# Editing a nanobody against a Lachnospiraceae acylphosphatase

The surface this nanobody covered on a Lachnospiraceae acylphosphatase was a helical face with a loop at its edge, where aromatic and small side chains lay among lysines and arginines. All structures and outcomes here were computed, and none was measured.

Target: MGYVRKKVLFYGYVQGVGFRYFAKMNAQRFNVTGFVENLYDGSVHMEVEGKDYVVDAYLKTLQKGNRYIDVQRMDIKDIPLKGDKSFKVRDYF

Starting nanobody: QVQLQESGGGLVQAGGSLRLSCAASGSSGSIDLAGWYRQAPGKQREFVAISVDDGTVYAGSVKGRFTISRDNAKNTVYLQMNSLEPEDTAVYYCNVLISKEYYWGQGTQVTVSA

Computed backbone of the complex, before any changes:
């Protein structure tokens, strides 16, 4: 039962469809931390930190999407812990 | 229009068991994802158990004592709660994904007395 931090790239219909808010809402419910942000290539970048089994359930939930969100691929990589205390939506212009 | 009906809560002594039910009606689709959450007074709603296509996941505090399950014929999700402790006292909410839409139950009180 360890803490993990994962870097995730989401591809599909994931920008302009409320995905970052969906990710934040679920992060609060699963009690995981990190951030989510749009990238210029249309993908969404996330780093998420929490207990390993919780992070897995969180990502499976995001992959199911909703009426507007269609996650077609997730690229997942383990990265070092950073100790975030909250989950933030980042906007890069 | 989907409606969720939760039942099975109540008052129980420590060490006892309860089985919560969450029945979905008014839907032509099946449950794609189901979960149970709980909220104790003065605390944030927390994850308890989730059932998704390829498995189940439990919060550490309930693992080994609680079991989530489904009856697809009845479009119903269950939470079997064994070896209950006073710390399990909370309002329990079910959450389901049906036809790409999420639905929440109104909550059912579980009270575990010493």
């Amino acid at each position: 039962m360890g803490y993990v931090r994962k870097k995730v790239l989401f591809y599909g219909y994931v920008q302009g469809v409320g995905f970052r808010y969906f990710a934040k809402m679920n992060a609060q419910r699963f009690n995981v931390t990190g951030f989510v942000e749009n990238l210029y290539d249309g993908s969404v970048h996330m780093e998420v930190e929490g207990k390993d089994y919780v992070v897995d359930a969180y990502l499976k939930t995001l992959q199911k999407g909703n009426r507007y969100i269609d996650v077609q691929r997730m690229d997942i990589k383990d990265i070092p812990l950073k100790g975030d205390k909250s989950f933030k939506v980042r906007d890069y212009f | 229009q989907v409606q969720l009906q939760e039942s099975g809560g109540g008052l129980v002594q420590a060490g006892g068991s309860l089985r919560l039910s969450c029945a979905a009606s008014g839907s032509s689709g099946s449950i794609d994802l189901a979960g149970w959450y709980r909220q104790a007074p003065g605390k944030q709603r927390e994850f308890v158990a989730i059932s998704v296509d390829d498995g189940t996941v439990y919060a550490g505090s309930v693992k080994g004592r609680f079991t989530i399950s489904r009856d697809n014929a009845k479009n119903t999700v269950y939470l079997q709660m064994n070896s209950l402790e006073p710390e399990d006292t909370a309002v329990y909410y079910c959450n389901v994904l049906i036809s790409k839409e999420y639905y929440w139950g109104q909550g059912t009180q579980v009270t575990v007395s010493a």

Numbering is sequential along each chain and follows no antibody scheme. At the start, the binder's CDR1 and CDR2 lay along the target helix carrying Ala57, Lys60 and Lys64. CDR3 reached target Phe22 and the loop at Asn66 and Arg67, while the framework covered target Arg29 and Phe30. Each trial was made on the best design so far, called the reference.

## Trial 1

The edit p.Tyr102Arg replaced a CDR3 ring that rested against target Phe22 and Asn66. Predicted affinity fell sharply, and the binder could no longer be placed reliably. A flexible, charged side chain was probably a poor substitute for a ring beside phenylalanine.

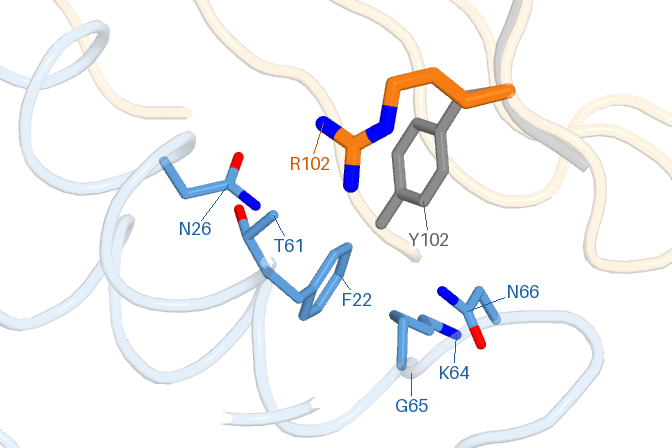
Edit p.Tyr102Arg overlaid on the reference pose, with the old side chain gray, the new one orange and target residues, including Phe22 and Asn66, blue. The close-ups each come from a single predicted structure, whose polar contacts are dashed; some don't hold up in repeat predictions, and the text doesn't count them.

## Trial 2

In CDR3, p.Lys100Met changed a lysine that touched target Asn66 and Arg67 and hydrogen-bonded to the backbones of Lys64 and Arg67. Predicted affinity was essentially unchanged, and the reference stood. Methionine lost the bond to Lys64 but kept the rest, suggesting that the positive charge was dispensable.

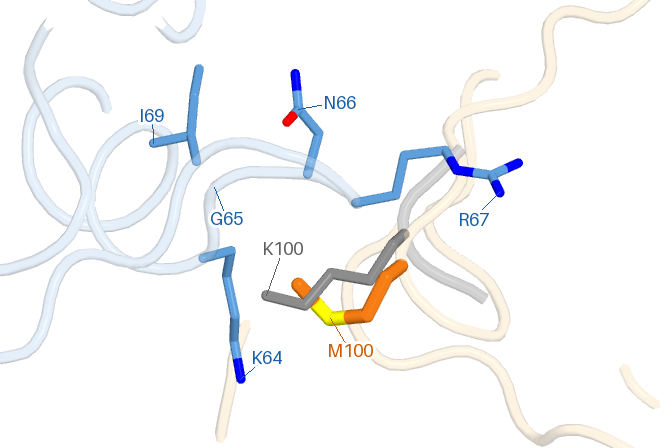
Edit p.Lys100Met beside target Lys64, Asn66 and Arg67.

## Trial 3

The pair p.Asp53Tyr + p.Leu97Phe altered two partners of target Lys64: a CDR2 aspartate salt-bridged to it and a CDR3 leucine lying against it. The modelled interface deteriorated badly, leaving no dependable pose. Lost charge pairing or added bulk could have been responsible.

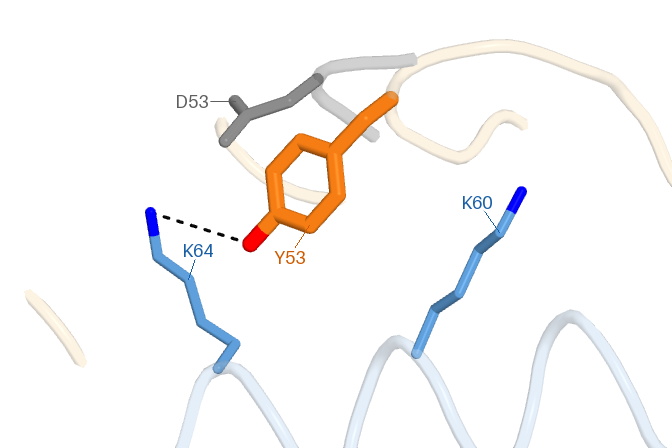
Edit p.Asp53Tyr near target Lys60 and Lys64.

## Trial 4

With p.Val57Thr, a CDR2 side chain touching target Tyr53 and Ala57 exchanged a methyl for a hydroxyl. Predicted affinity rose, and this became the reference. Threonine kept the same neighbours, so its contacts did not explain the gain. Binder Arg45 no longer sat close to the like-charged target Arg29, but that had also happened in trial 2 without benefit.

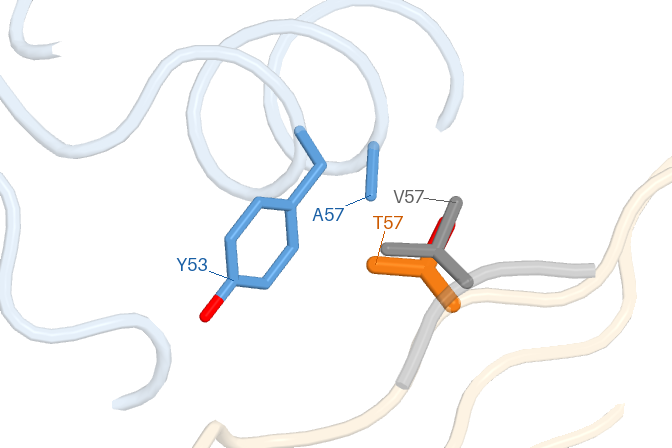
Edit p.Val57Thr beside target Tyr53 and Ala57.

## Trial 5

Next, p.Thr57Ile + p.Tyr102Leu changed the CDR2 threonine on target Tyr53 and Ala57 and the CDR3 ring on target Phe22 and Asn66. A large decrease in predicted affinity followed, with no trustworthy placement. Losing the ring was a plausible cause, given trial 1, although isoleucine may have contributed.

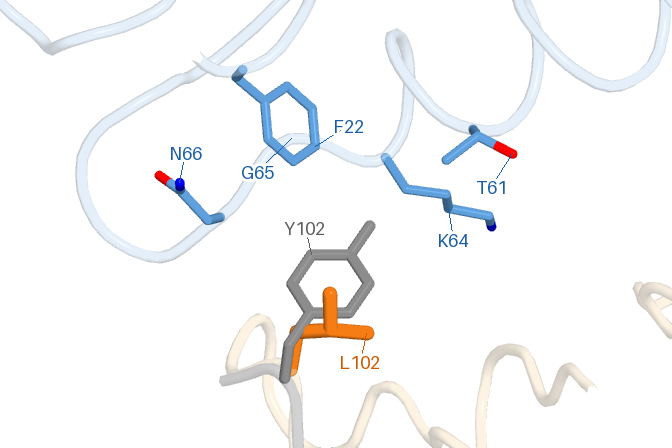
Edit p.Tyr102Leu overlaid on the reference pose near target Phe22 and Asn66.

## Trial 6

The edit p.Asp53Glu lengthened the CDR2 acid paired with target Lys64 by one methylene. The modelled interface deteriorated severely. The salt bridge survived, but binder Phe47 lost its backbone hydrogen bond to target Arg29, and packing rearranged around target Phe30, Val54 and Ala57. Accommodating the longer acid may have shifted the whole binder.

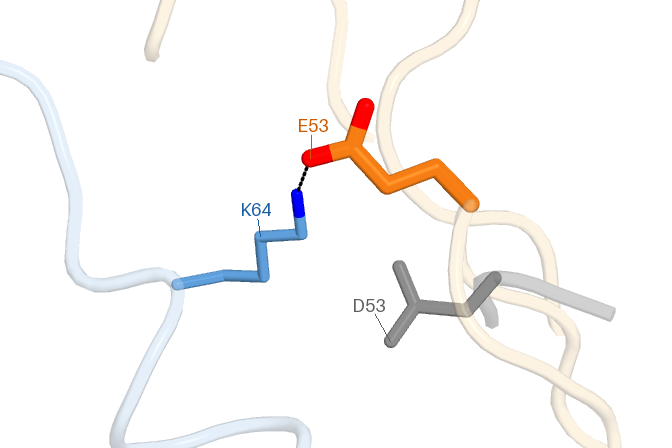
Edit p.Asp53Glu beside target Lys64.

## Trial 7

Here p.Leu97Phe alone replaced the CDR3 leucine against target Lys64. Predicted affinity fell steeply, and no convincing pose emerged. The rigid ring probably did not fit beside the lysine. This edit could have accounted for trial 3, leaving the effect of p.Asp53Tyr unknown.

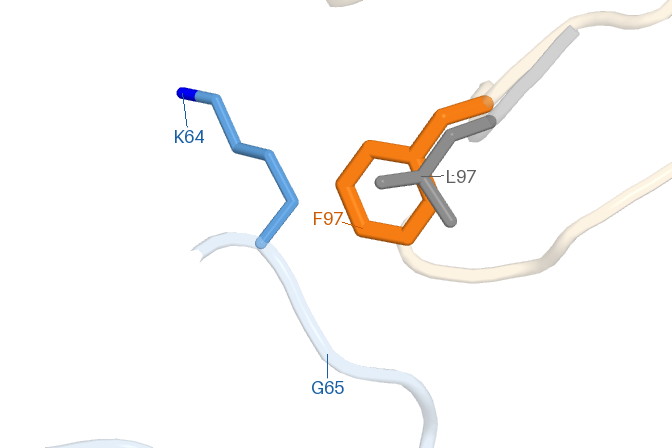
Edit p.Leu97Phe overlaid on the reference pose near target Lys64 and Gly65.

## Trial 8

In CDR2, p.Thr57Tyr put a ring where threonine had touched target Tyr53 and Ala57. The modelled interface improved, and the edit was carried forward. Tyrosine kept Ala57 and traded Tyr53 for target Lys60. Binder Ile50 also gained target Ala57, while binder Phe47 left target Val54. The ring likely offered a broad face to the lysine's hydrocarbon stem, which valine and threonine had not reached.

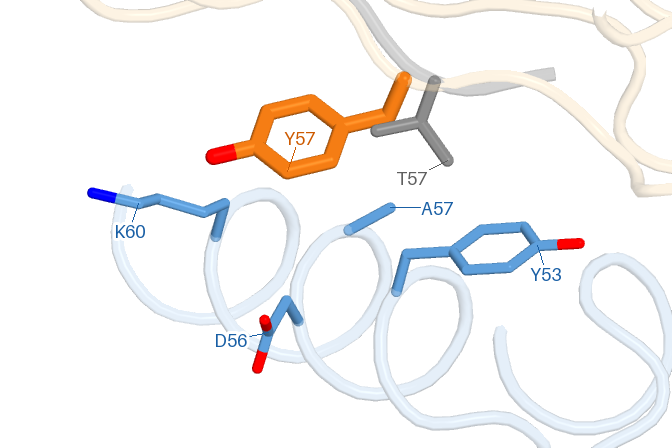
Edit p.Thr57Tyr among target Tyr53, Asp56, Ala57 and Lys60.

## Trial 9

The edit p.Lys100Asp reversed the charge of the CDR3 residue touching target Asn66 and bonded to the Lys64 and Arg67 backbones. Predicted affinity decreased. Aspartate lay against Arg67 and kept that backbone bond, but lost Lys64 and Asn66. Since methionine had been tolerated, the shorter reach or negative charge probably mattered more than the missing amine.

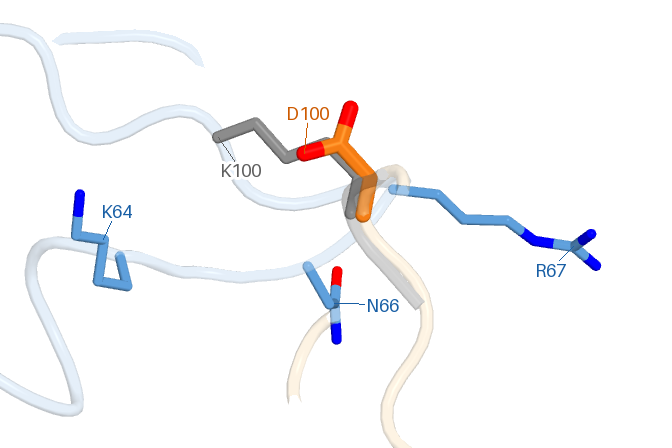
Edit p.Lys100Asp beside target Lys64, Asn66 and Arg67.

## Trial 10

With p.Ile50Thr, the CDR2 residue resting on target Phe30 and Ala57 became smaller and more polar. The modelled interface deteriorated. Threonine only grazed Ala57, and presumably left this nonpolar patch underfilled.

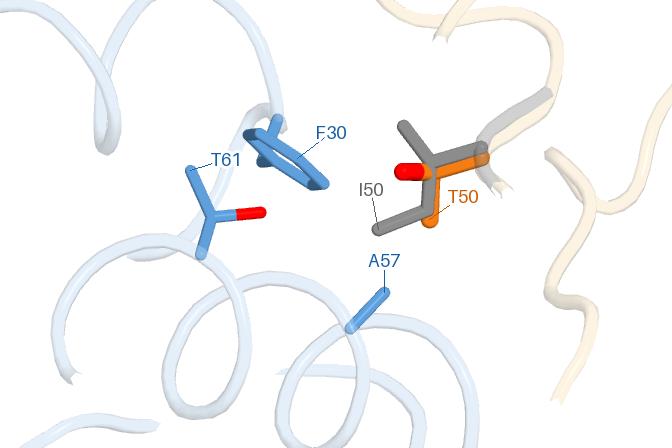
Edit p.Ile50Thr near target Phe30, Ala57 and Thr61.

## Trial 11

The pair p.Leu33Asn + p.Tyr102Phe changed a CDR1 leucine on target Thr61 and Lys64, and the CDR3 tyrosine on target Phe22 and Asn66, by now also hydrogen-bonded to the target's Gly65 backbone. Predicted affinity fell heavily, and the pose became uncertain. Losing either the leucine's nonpolar surface or the tyrosine's hydroxyl might have explained it.

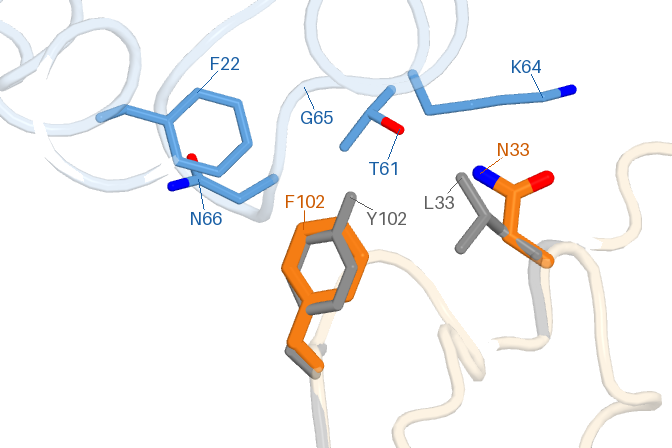
Edits p.Leu33Asn + p.Tyr102Phe overlaid on the reference pose near target Phe22, Thr61, Lys64 and Gly65.

## Trial 12

In p.Leu33Met + p.Ile50Leu, different aliphatic side chains replaced the CDR1 residue on target Thr61 and Lys64 and the CDR2 residue on target Phe30 and Ala57. Predicted affinity increased, and both edits entered the reference. Methionine kept the same partners, while the new leucine retained only Ala57. A better fit of shapes was possible, but the contacts showed no clear cause, and neither edit was tested alone.

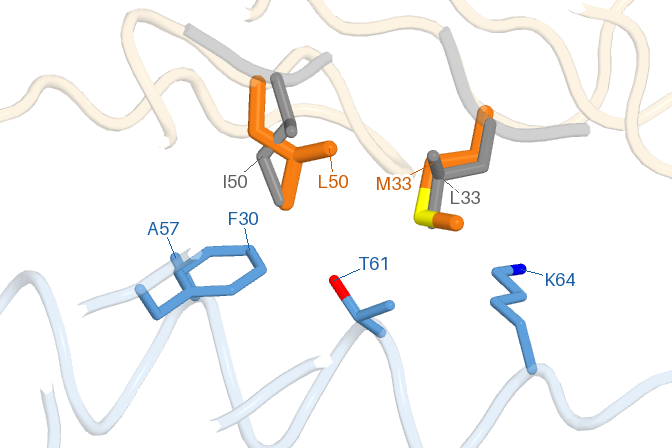
Edits p.Leu33Met + p.Ile50Leu beside target Phe30, Ala57, Thr61 and Lys64.

## Trial 13

The edit p.Leu50Tyr enlarged the CDR2 residue facing target Ala57. The modelled interface deteriorated greatly, and the binder had no reliable position. Taken with the threonine result, this suggested a space suited to a medium-sized nonpolar side chain.

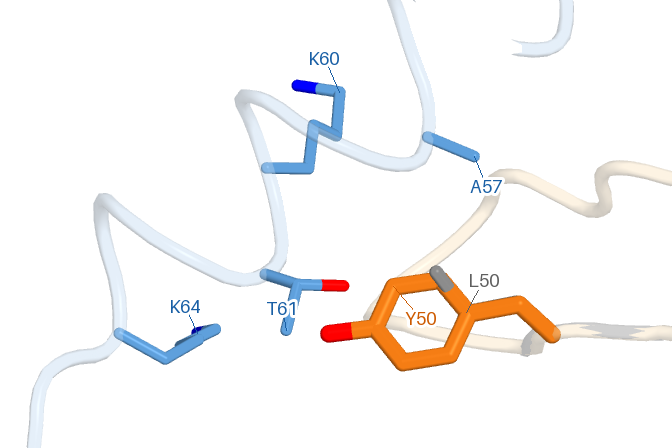
Edit p.Leu50Tyr overlaid on the reference pose near target Ala57, Lys60 and Thr61.

## Trial 14

Adjacent CDR2 rings changed in p.Tyr57Arg + p.Tyr58Phe. The first had covered target Asp56, Ala57 and Lys60, and the second had just brushed target Tyr53 and Val54. Predicted affinity decreased sharply, with no credible pose. Arginine may have been repelled by Lys60, though its effect could not be separated from the phenylalanine's.

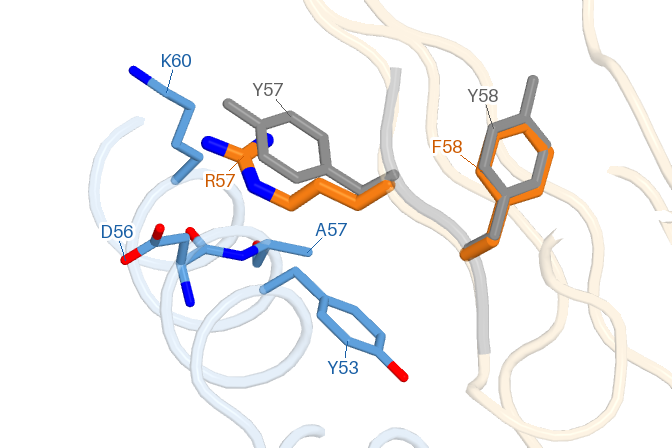
Edits p.Tyr57Arg + p.Tyr58Phe overlaid on the reference pose near target Tyr53, Asp56 and Lys60.

## Trial 15

The pair p.Met33His + p.Lys100Glu replaced the CDR1 methionine on target Thr61 and Lys64 and the CDR3 lysine that touched target Asn66 and shared a backbone bond with Arg67. There was a large fall in predicted affinity, and placement was unreliable. A polar ring may have packed poorly at binder position 33, and an acid at 100 had already proved unfavorable.

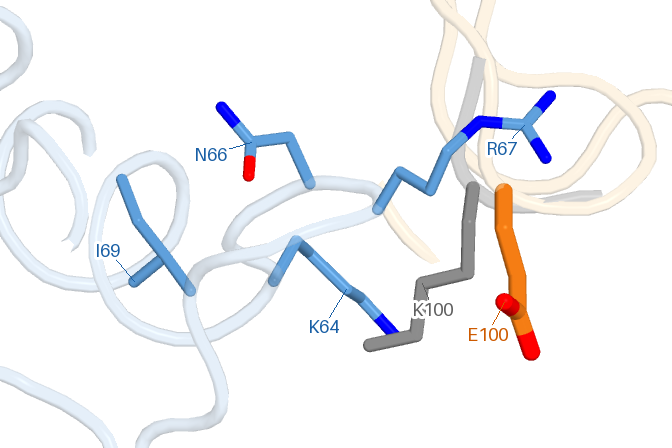
Edit p.Lys100Glu overlaid on the reference pose near target Asn66 and Arg67.

## Trial 16

With p.Met33Glu + p.Asp53Glu, glutamates replaced the CDR1 methionine on target Thr61 and Lys64 and the CDR2 aspartate, now salt-bridged to both target Lys60 and Lys64. The modelled interface deteriorated drastically, giving no dependable pose. The longer acid at binder position 53 had been costly alone, so the other edit's share was unclear.

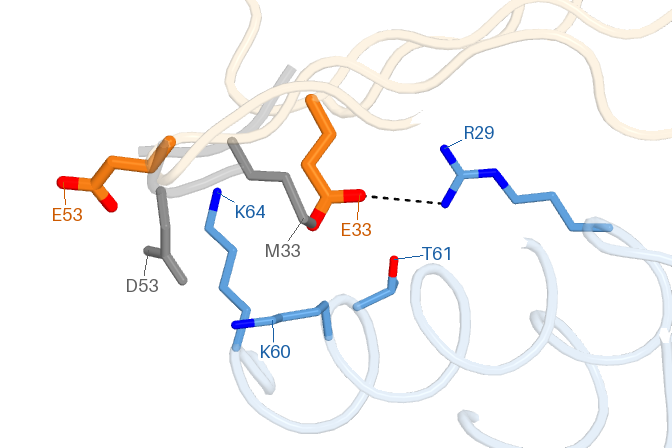
Edits p.Met33Glu + p.Asp53Glu near target Lys60, Thr61 and Lys64.

## The resulting design

The best design came from trial 12 and carried p.Leu33Met + p.Ile50Leu + p.Val57Tyr. Its predicted affinity had risen far above that of the start, and its interface was modelled with confidence.

Final nanobody: QVQLQESGGGLVQAGGSLRLSCAASGSSGSIDMAGWYRQAPGKQREFVALSVDDGTYYAGSVKGRFTISRDNAKNTVYLQMNSLEPEDTAVYYCNVLISKEYYWGQGTQVTVSA

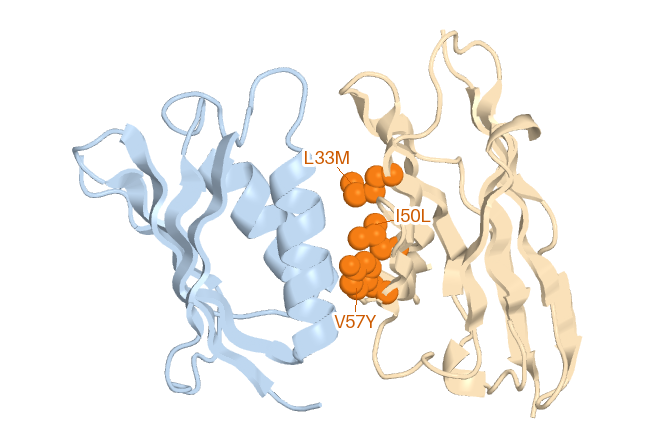
The whole final complex, with the target pale blue, the binder pale orange and side chains that differ from the start as orange spheres.

## What the predictions favored

The predictions favored a binder that surrounded target Lys64 with aliphatic side chains (Met33, Val52 and Leu97) and paired its charge with short acids (Asp32 and Asp53). Along the same target helix, they preferred a medium-sized aliphatic residue at binder position 50, over target Ala57, and tyrosine at binder position 57, reaching target Lys60.

In CDR3, they favored keeping Tyr102 against target Phe22 and the Gly65 backbone, and a long side chain at 100, lysine or methionine, against target Asn66. Binder Glu101 paired with target Arg67, and framework Tyr37, Phe47 and Trp104 covered the patch formed by target Arg29 and Phe30. These, like binder Asp32 and Val52, were never varied.

The binder changes to avoid, judged from single edits, were glutamate at 53, phenylalanine at 97, threonine or tyrosine at 50, aspartate at 100 and arginine at 102. Polar residues at 33, isoleucine or arginine at 57, and leucine or phenylalanine at 102 were also suspect, but were tried only alongside other edits.